Engineer: The target is the bacterial flagellar motor switch protein FliG: MFEDIVKLSNIALQRTLKEVDNDVLTMALKGTNEEISNKINANISKRLQELIKENMEYMGPVRVRDVEQAQQKIVNVIRKLEDEGEIEISRGGTDEEFVV
The starting binder is this nanobody: QVQLAESGGGLVQAGGSLRLSCAASGRTSGLIFMGWFRQAPGKERDFVAGINIVTRRTYYADSVKGRFTITRDNYKNTLYLQMDSLKPEDTAVYYCKGEKVMLLDDVIIDVWGQGTLVTVSS

The predicted pose of the binder on its target:
Amino acid sequence: MFEDIVKLSNIALQRTLKEVDNDVLTMALKGTNEEISNKINANISKRLQELIKENMEYMGPVRVRDVEQAQQKIVNVIRKLEDEGEIEISRGGTDEEFVV
Amino acid sequence: QVQLAESGGGLVQAGGSLRLSCAASGRTSGLIFMGWFRQAPGKERDFVAGINIVTRRTYYADSVKGRFTITRDNYKNTLYLQMDSLKPEDTAVYYCKGEKVMLLDDVIIDVWGQGTLVTVSS
Repeated sequence: MFEDIVKLSNIALQRTLKEVDNDVLTMALKGTNEEISNKINANISKRLQELIKENMEYMGPVRVRDVEQAQQKIVNVIRKLEDEGEIEISRGGTDEEFVV
Repeated sequence: QVQLAESGGGLVQAGGSLRLSCAASGRTSGLIFMGWFRQAPGKERDFVAGINIVTRRTYYADSVKGRFTITRDNYKNTLYLQMDSLKPEDTAVYYCKGEKVMLLDDVIIDVWGQGTLVTVSS
């Protein structure tokens, strides 16, 4: 579920992140894989990237439960924005353009 | 955008206590720091106390350590400053400050409240 954020368009991800508090984002990224981290970092400012890194280092080890709760909050924002028509989520990555 | 509203100022005798509140409203995502500053007549605005929103680390000016306590209410998005053992030199207008990091731009934006007056009589 949270892992599916790599499938969001950059615009949809940026719209989602505008609704996410920085403490939630920082916790949700603890221990994530490179694919998720790269997708997020490509969609935020360098200043925010630096702050997240510094804050993660200060926090040290955290409970897996707290990471999962933060991730679920982000998933809930995505669902809310989709339900409101603020973002569109692709059906997987297999849509191809057809030339007429 | 973000609005900050202070309350709790007033007149108190030396040795007394006050509790200041700062309610944050509007689009508060992106806040990374909240704090209190104060300005005595004819002086610059000086740092008093602050908190990192993400890590919850607190910071205090040397002049208030041990007397003032900064806290934040997780559920109300409200910052507090408990001021104990007040001295006449603590008399000032106290301002709430928020610092907001922008998602896409490399800037930090400062947001200030209107201020609340604290007067400590001898």
Where does it sit?

Analyst: On a mostly helical surface of the target. CDR1 meets the stretch from Lys18 to Asn22, CDR2 reaches Asn55 and Tyr58, and CDR3 lies along Ile44 to Leu51 and against Leu17. Both chains are numbered sequentially, with no antibody scheme. All structures and binding effects here are computed, not measured.

Engineer: Each step is compared with the best design so far, the reference. What about Ile32Ser in CDR1, where isoleucine rests on target Leu51?

Analyst: It is predicted to be advantageous and enters the reference. Serine only grazes target Asn22 and Leu51. A small polar group may suit this border between an amide and a hydrocarbon side chain.

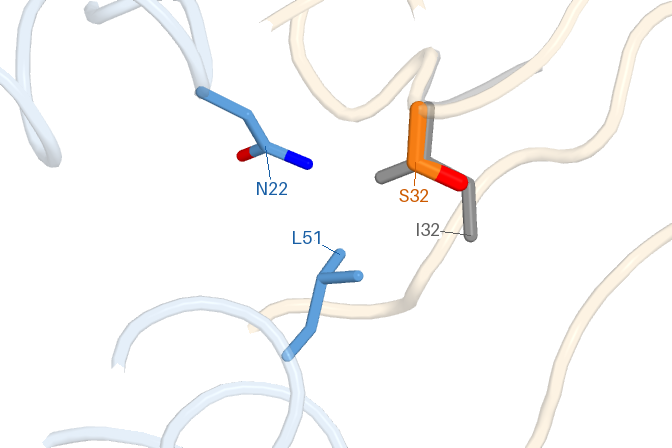
Ile32Ser beside target Asn22 and Leu51, with the old side chain gray, the new one orange and target residues blue. Here and below, any dashes link polar atoms that lie close in one sampled model; the text follows the consensus of the predictions, so the two can differ.

Engineer: Gly30Asn + Leu103Ile? Gly30's backbone hydrogen-bonds to target Asn22. Leu103 packs against target Leu17, Lys18 and Ile44 and pairs backbones with Ser45.

Analyst: The pair is less likely to bind, by the model. The backbone bonds survive, but Ile103 packs only on target Leu17. Lost packing may be responsible, though neither edit is isolated here.

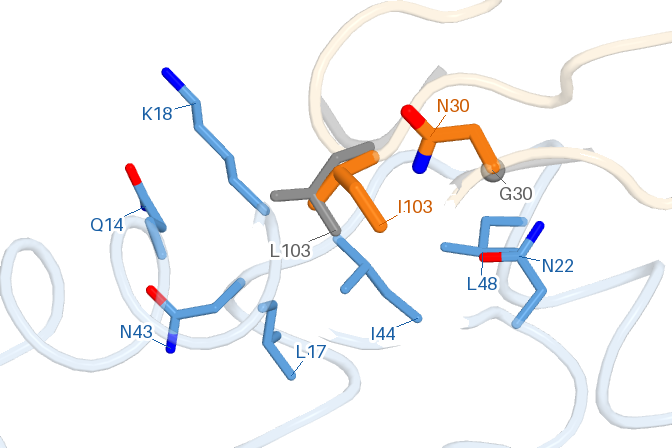
Gly30Asn + Leu103Ile with target Leu17, Lys18, Asn22 and Ile44.

Engineer: Ser29Gln + Lys100Ile? Ser29 bonds to the backbone of target Lys18, while Lys100 has no steady contact.

Analyst: This is expected to be a stronger binder, and both edits carry forward. Gln29 lies along target Lys18 to Val20 and bonds to Glu19 and Asp21. Binder Arg27 gains a bond to Lys18, and binder Thr28 one to Asp21. Ile100 stays off the target. The richer CDR1 network may help, but the credit belongs to the pair.

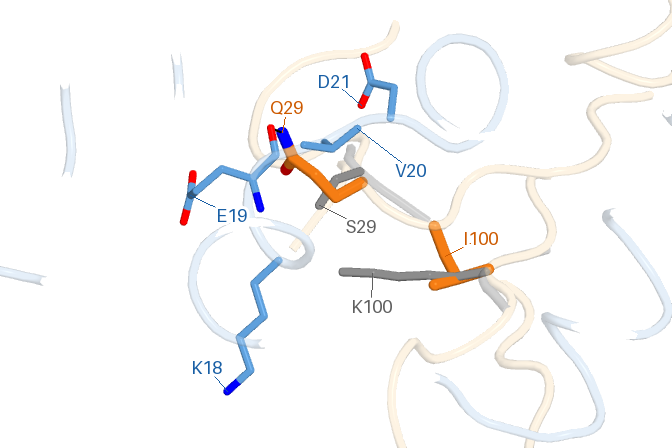
Ser29Gln + Lys100Ile with target Lys18, Glu19, Val20 and Asp21.

Engineer: Leu103Phe, at the leucine touching target Leu17, Lys18 and Ile44?

Analyst: The prediction is severely damaging. The ring reaches target Gln14 but leaves Lys18, and binder Arg27 loses its bond to Lys18. The hollow probably fits a rigid ring poorly.

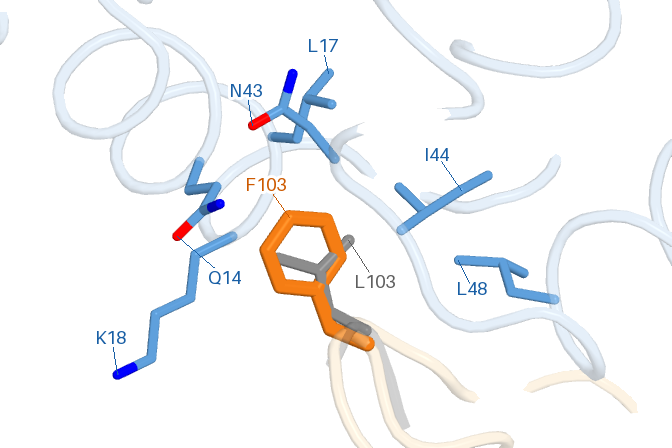
Leu103Phe among target Gln14, Leu17, Lys18 and Ile44.

Engineer: Asp106Leu? The aspartate bonds to the backbone of target Lys46 and Arg47.

Analyst: By the model, it is far less likely to bind, and no reliable pose emerges. Leucine cannot accept hydrogen bonds from backbone NH groups, so an anchor is probably lost.

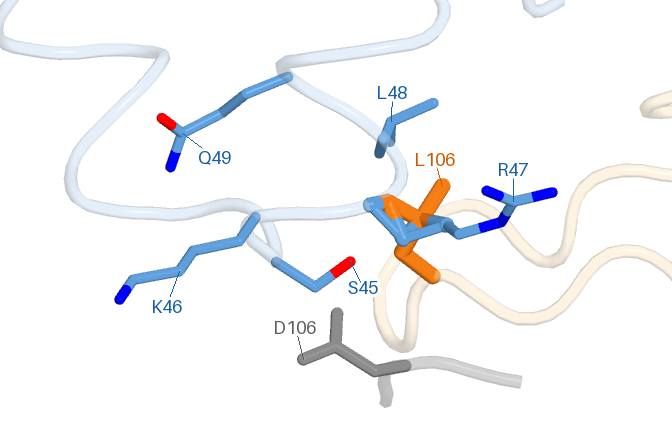
Asp106Leu near target Ser45, Lys46 and Arg47.

Engineer: Asp105Asn + Asp106Ile? Asp105 just brushes target Ser45, and Asp106 holds that same backbone.

Analyst: A much weaker binder is expected, again without a dependable placement. This fits a need for the carboxylate at 106, although Asn105 could contribute.

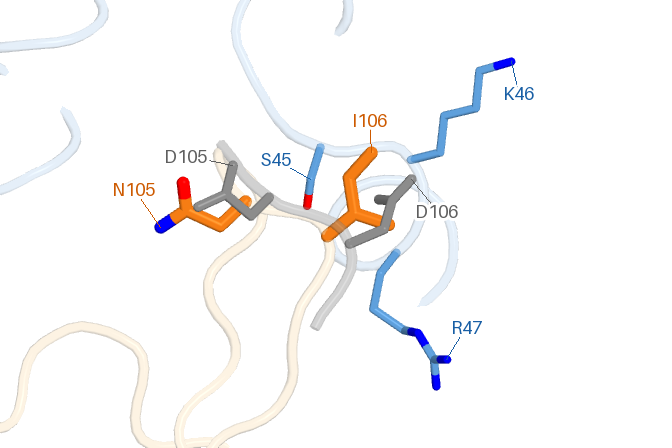
Asp105Asn + Asp106Ile laid onto the earlier design's pose, near target Ser45, Lys46 and Arg47.

Engineer: Val54Thr in CDR2, where valine sits against target Asn22, Asp23, Thr26 and Asn55?

Analyst: It is predicted to be tolerated, with no clear gain, so valine stays. Threonine keeps those contacts except Asn22. Its similar shape probably serves as well on this polar patch.

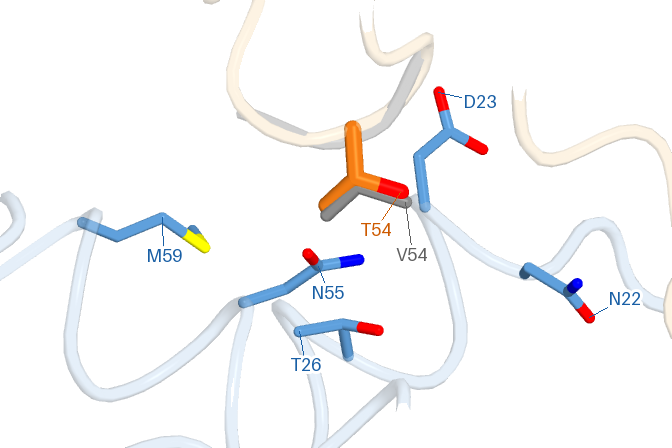
Val54Thr with target Asn22, Asp23, Thr26 and Asn55.

Engineer: Val101Gln? The valine nestles against target Arg47, Leu48 and Leu51.

Analyst: The model makes it less likely to bind. Glutamine keeps all three contacts and adds a hydrogen bond to Arg47. That bond may not repay the cost of placing an amide beside two leucines.

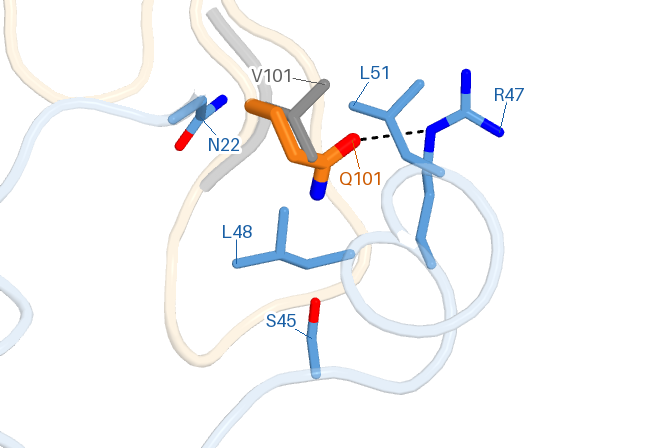
Val101Gln with target Arg47, Leu48 and Leu51.

Engineer: Asp105Thr, at the residue skimming target Ser45?

Analyst: Predicted binding is about unchanged, and the reference stands. Thr105 gains a bond to Ser45 through its backbone. The charge here seems dispensable, which points to position 106 in the earlier pair.

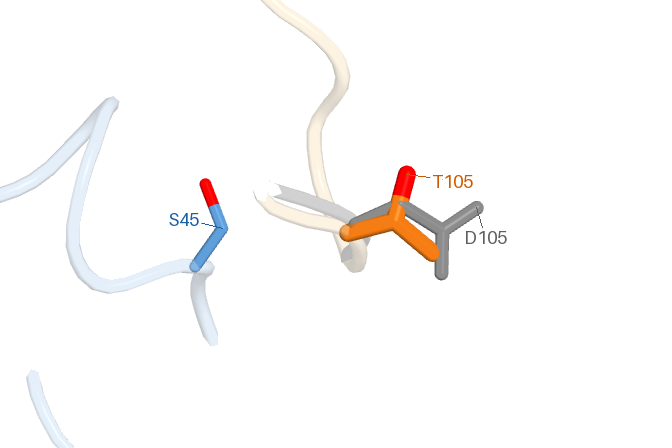
Asp105Thr beside target Ser45.

Engineer: Gly30His + Ser32Tyr? Gly30 bonds to target Asn22, and Ser32 lightly touches Asn22 and Leu51.

Analyst: Together they are predicted to be highly damaging. His30 bonds to the backbone of target Leu17 and packs on Lys18, and Tyr32 meets Leu51. However, binder Thr28 and Gln29 lose their bonds to target Asp21 and Glu19. Two added rings may crowd the loop.

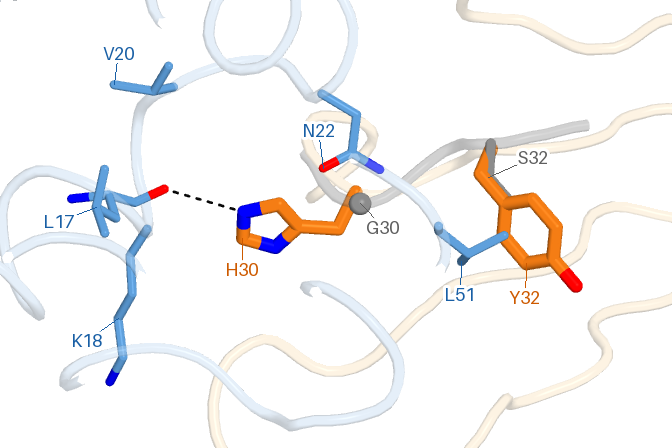
Gly30His + Ser32Tyr with target Leu17, Lys18, Asn22 and Leu51.

Engineer: Leu31Asn + Leu103Phe? Leu31 hardly reaches target Asn22, and Leu103 occupies the hollow by Leu17, Lys18 and Ile44.

Analyst: This is expected to be a far weaker binder. Asn31 remains marginal, while Phe103 adds target Gln14 and Leu48. Phenylalanine alone fares similarly, so it is the likely cause despite its wider contact.

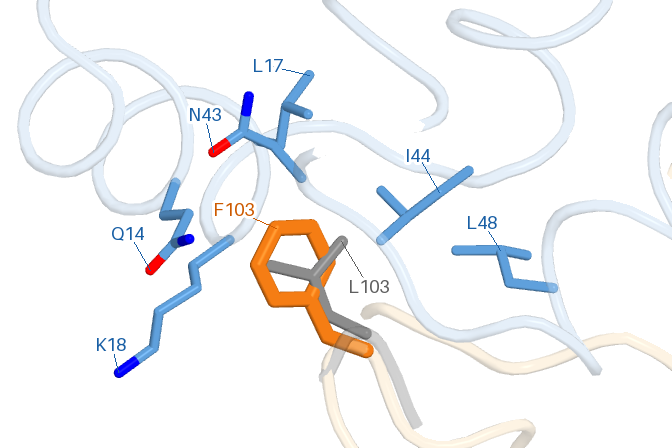
Leu103Phe among target Gln14, Leu17, Lys18, Ile44 and Leu48.

Engineer: Leu31Ile alone, at that faint contact with target Asn22?

Analyst: It is predicted to be damaging. Isoleucine touches just as little, but binder Thr28 and Gln29 lose their bonds to target Asp21 and Glu19. Branching near the backbone may reshape CDR1.

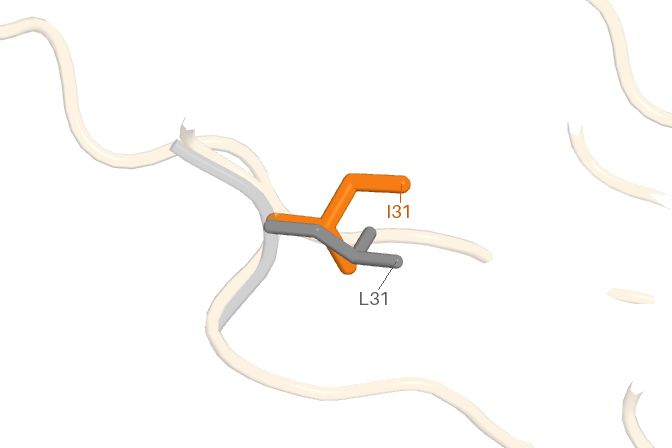
Leu31Ile, with no target residue near enough to draw.

Engineer: Ser32Asn, where serine grazes target Asn22 and Leu51?

Analyst: The model finds it about as likely to bind, so serine stays. Asparagine packs on Leu51, and a modest polar residue again seems acceptable. The same Thr28 and Gln29 bonds disappear, so their loss alone cannot explain the previous step.

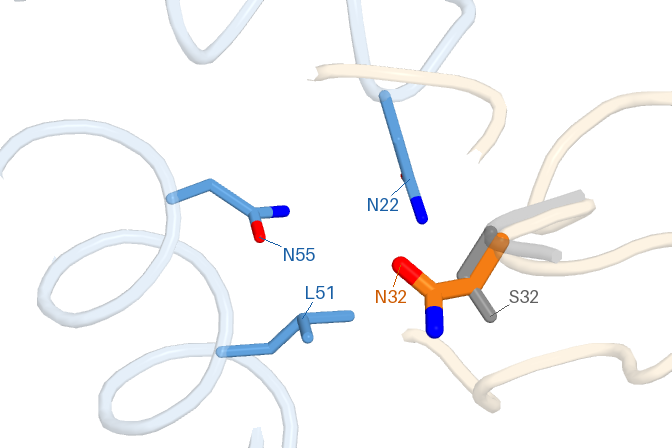
Ser32Asn with target Asn22, Leu51 and Asn55.

Engineer: Leu103Ile by itself, replacing the leucine against target Leu17, Lys18 and Ile44?

Analyst: A weaker binder is expected. Isoleucine keeps the backbone pairing with target Ser45 but loses all three packing contacts. Its earlier branch point probably keeps it from filling the hollow.

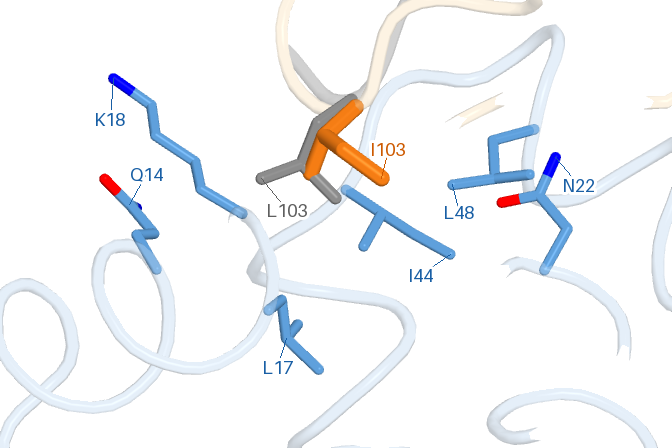
Leu103Ile with target Leu17, Lys18 and Ile44.

Engineer: Val107Ser? This valine has no lasting contact with the target.

Analyst: It is more likely to bind, by the model, and joins the reference. Serine makes no steady contact either, but the backbones of binder Asp105 and Asp106 gain bonds to target Ser45 and Arg47. CDR3 may settle better with serine.

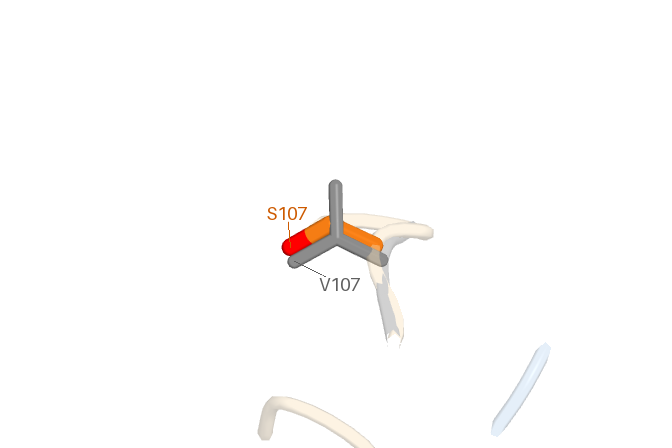
Val107Ser, with no target residue within drawing range.

Engineer: Gly30His + Met102Gly? Both old residues bond through their backbones, Gly30 to target Asn22 and Met102 to Ser45.

Analyst: The pair is predicted to be tolerated, no more, and is not kept. Both bonds persist, and His30 adds bonds to the backbone of target Leu17 and Val20. This casts suspicion on Tyr32 in the earlier histidine pair, though Gly102 could be masking a cost.

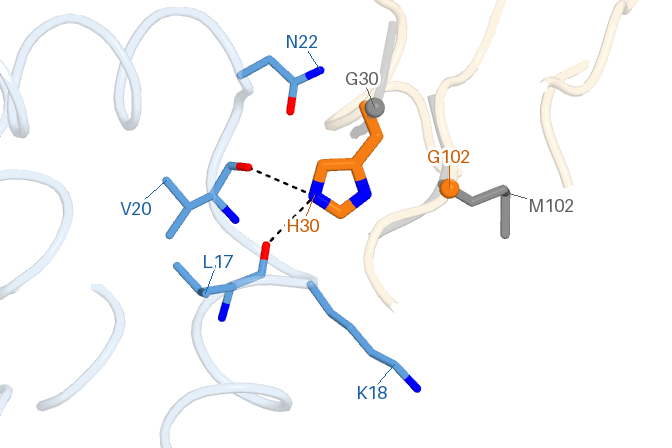
Gly30His + Met102Gly with target Leu17, Lys18, Val20 and Asn22.

Engineer: Ile53Val + Met102Gly? Ile53 has no steady contact, and Met102 offers its backbone to target Ser45.

Analyst: This is expected to be a stronger binder and becomes the reference. Val53 stays off the target, Gly102 keeps the bond, and binder Gln29 stops packing on target Glu19 and Val20. The contacts do not explain the gain, and neither edit can claim it alone.

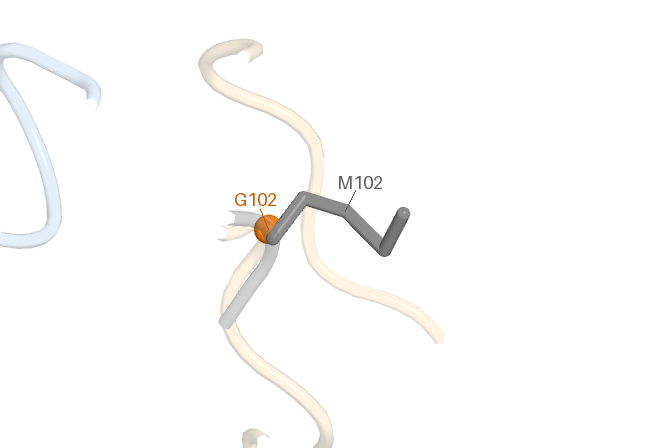
Met102Gly, with no target residue close enough to show.

Engineer: Gln29Asn + Gly30Lys? Gln29 rests on target Lys18, and the two binder backbones bond to Asp21 and Asn22 respectively.

Analyst: The combination is predicted to be damaging. Asn29 bonds to the backbone of target Lys18 and Asn22, and Lys30 to that of Leu17 and Val20, while binder Thr28 loses Asp21. The shorter amide or a positive charge beside target Lys18 may be the cost.

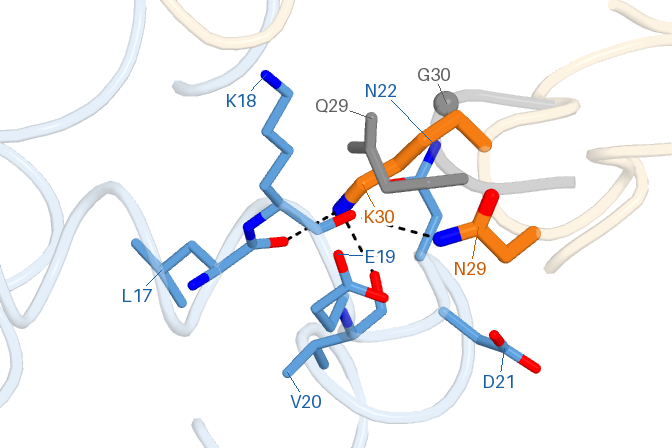
Gln29Asn + Gly30Lys along target Leu17 to Asn22.

Engineer: Leu103Met, again at the contact with target Leu17, Lys18 and Ile44?

Analyst: By the model, it is less likely to bind, so leucine stays. Methionine trades target Lys18 for Leu48, and binder Gln29 loses its bond to Asp21. Hydrophobicity alone seems insufficient without leucine's shape.

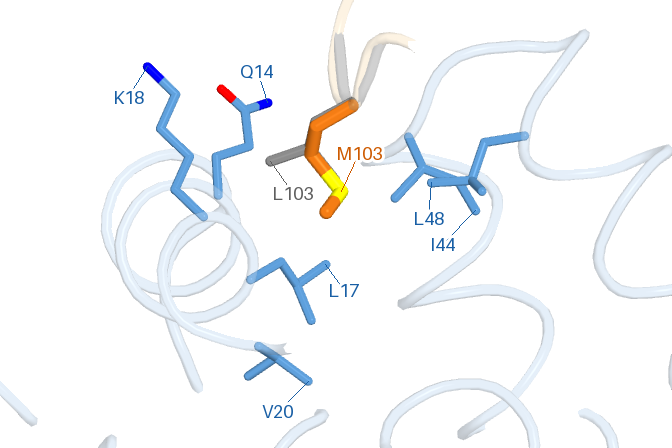
Leu103Met with target Leu17, Lys18, Ile44 and Leu48.

Engineer: Which design is best overall?

Analyst: The one carrying Ser29Gln + Ile32Ser + Ile53Val + Lys100Ile + Met102Gly + Val107Ser. It is expected to be a much stronger binder than the start, with a confidently modelled interface: QVQLAESGGGLVQAGGSLRLSCAASGRTQGLSFMGWFRQAPGKERDFVAGINVVTRRTYYADSVKGRFTITRDNYKNTLYLQMDSLKPEDTAVYYCKGEIVGLLDDSIIDVWGQGTLVTVSS

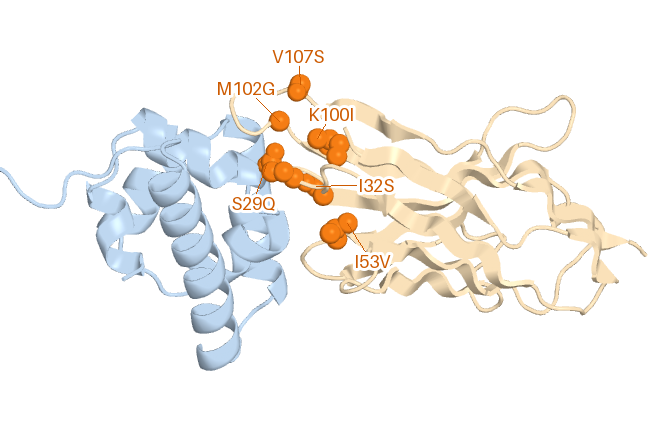
The final complex, with the target pale blue, the binder pale orange and the changed side chains as orange spheres.

Engineer: What does this target want from a binder?

Analyst: In CDR3, the predictions favor leucine at 103 against target Leu17, Lys18 and Ile44, and aspartate at 106 against the backbone of Lys46 and Arg47. They also favor nonpolar valine at 101 beside target Leu48 and Leu51, and serine at 107. Positions 102 and 105 hold target Ser45 through their backbones and allow some variation.

In CDR1, the preferred design has Arg27 in a salt bridge with target Glu19, Thr28 and Gln29 bonding to Asp21, and Gly30 and a small polar residue at 32 facing Asn22. In CDR2, valine or threonine suits 54, while Asn52, Thr55 and Arg57 cover target Asn55 and Tyr58 but remain untested.

The predictions argue against hydrophobic replacements at 106, phenylalanine, isoleucine or methionine at 103, glutamine at 101, isoleucine at 31, and rings at both 30 and 32. Extra contacts alone do not make a better predicted binder.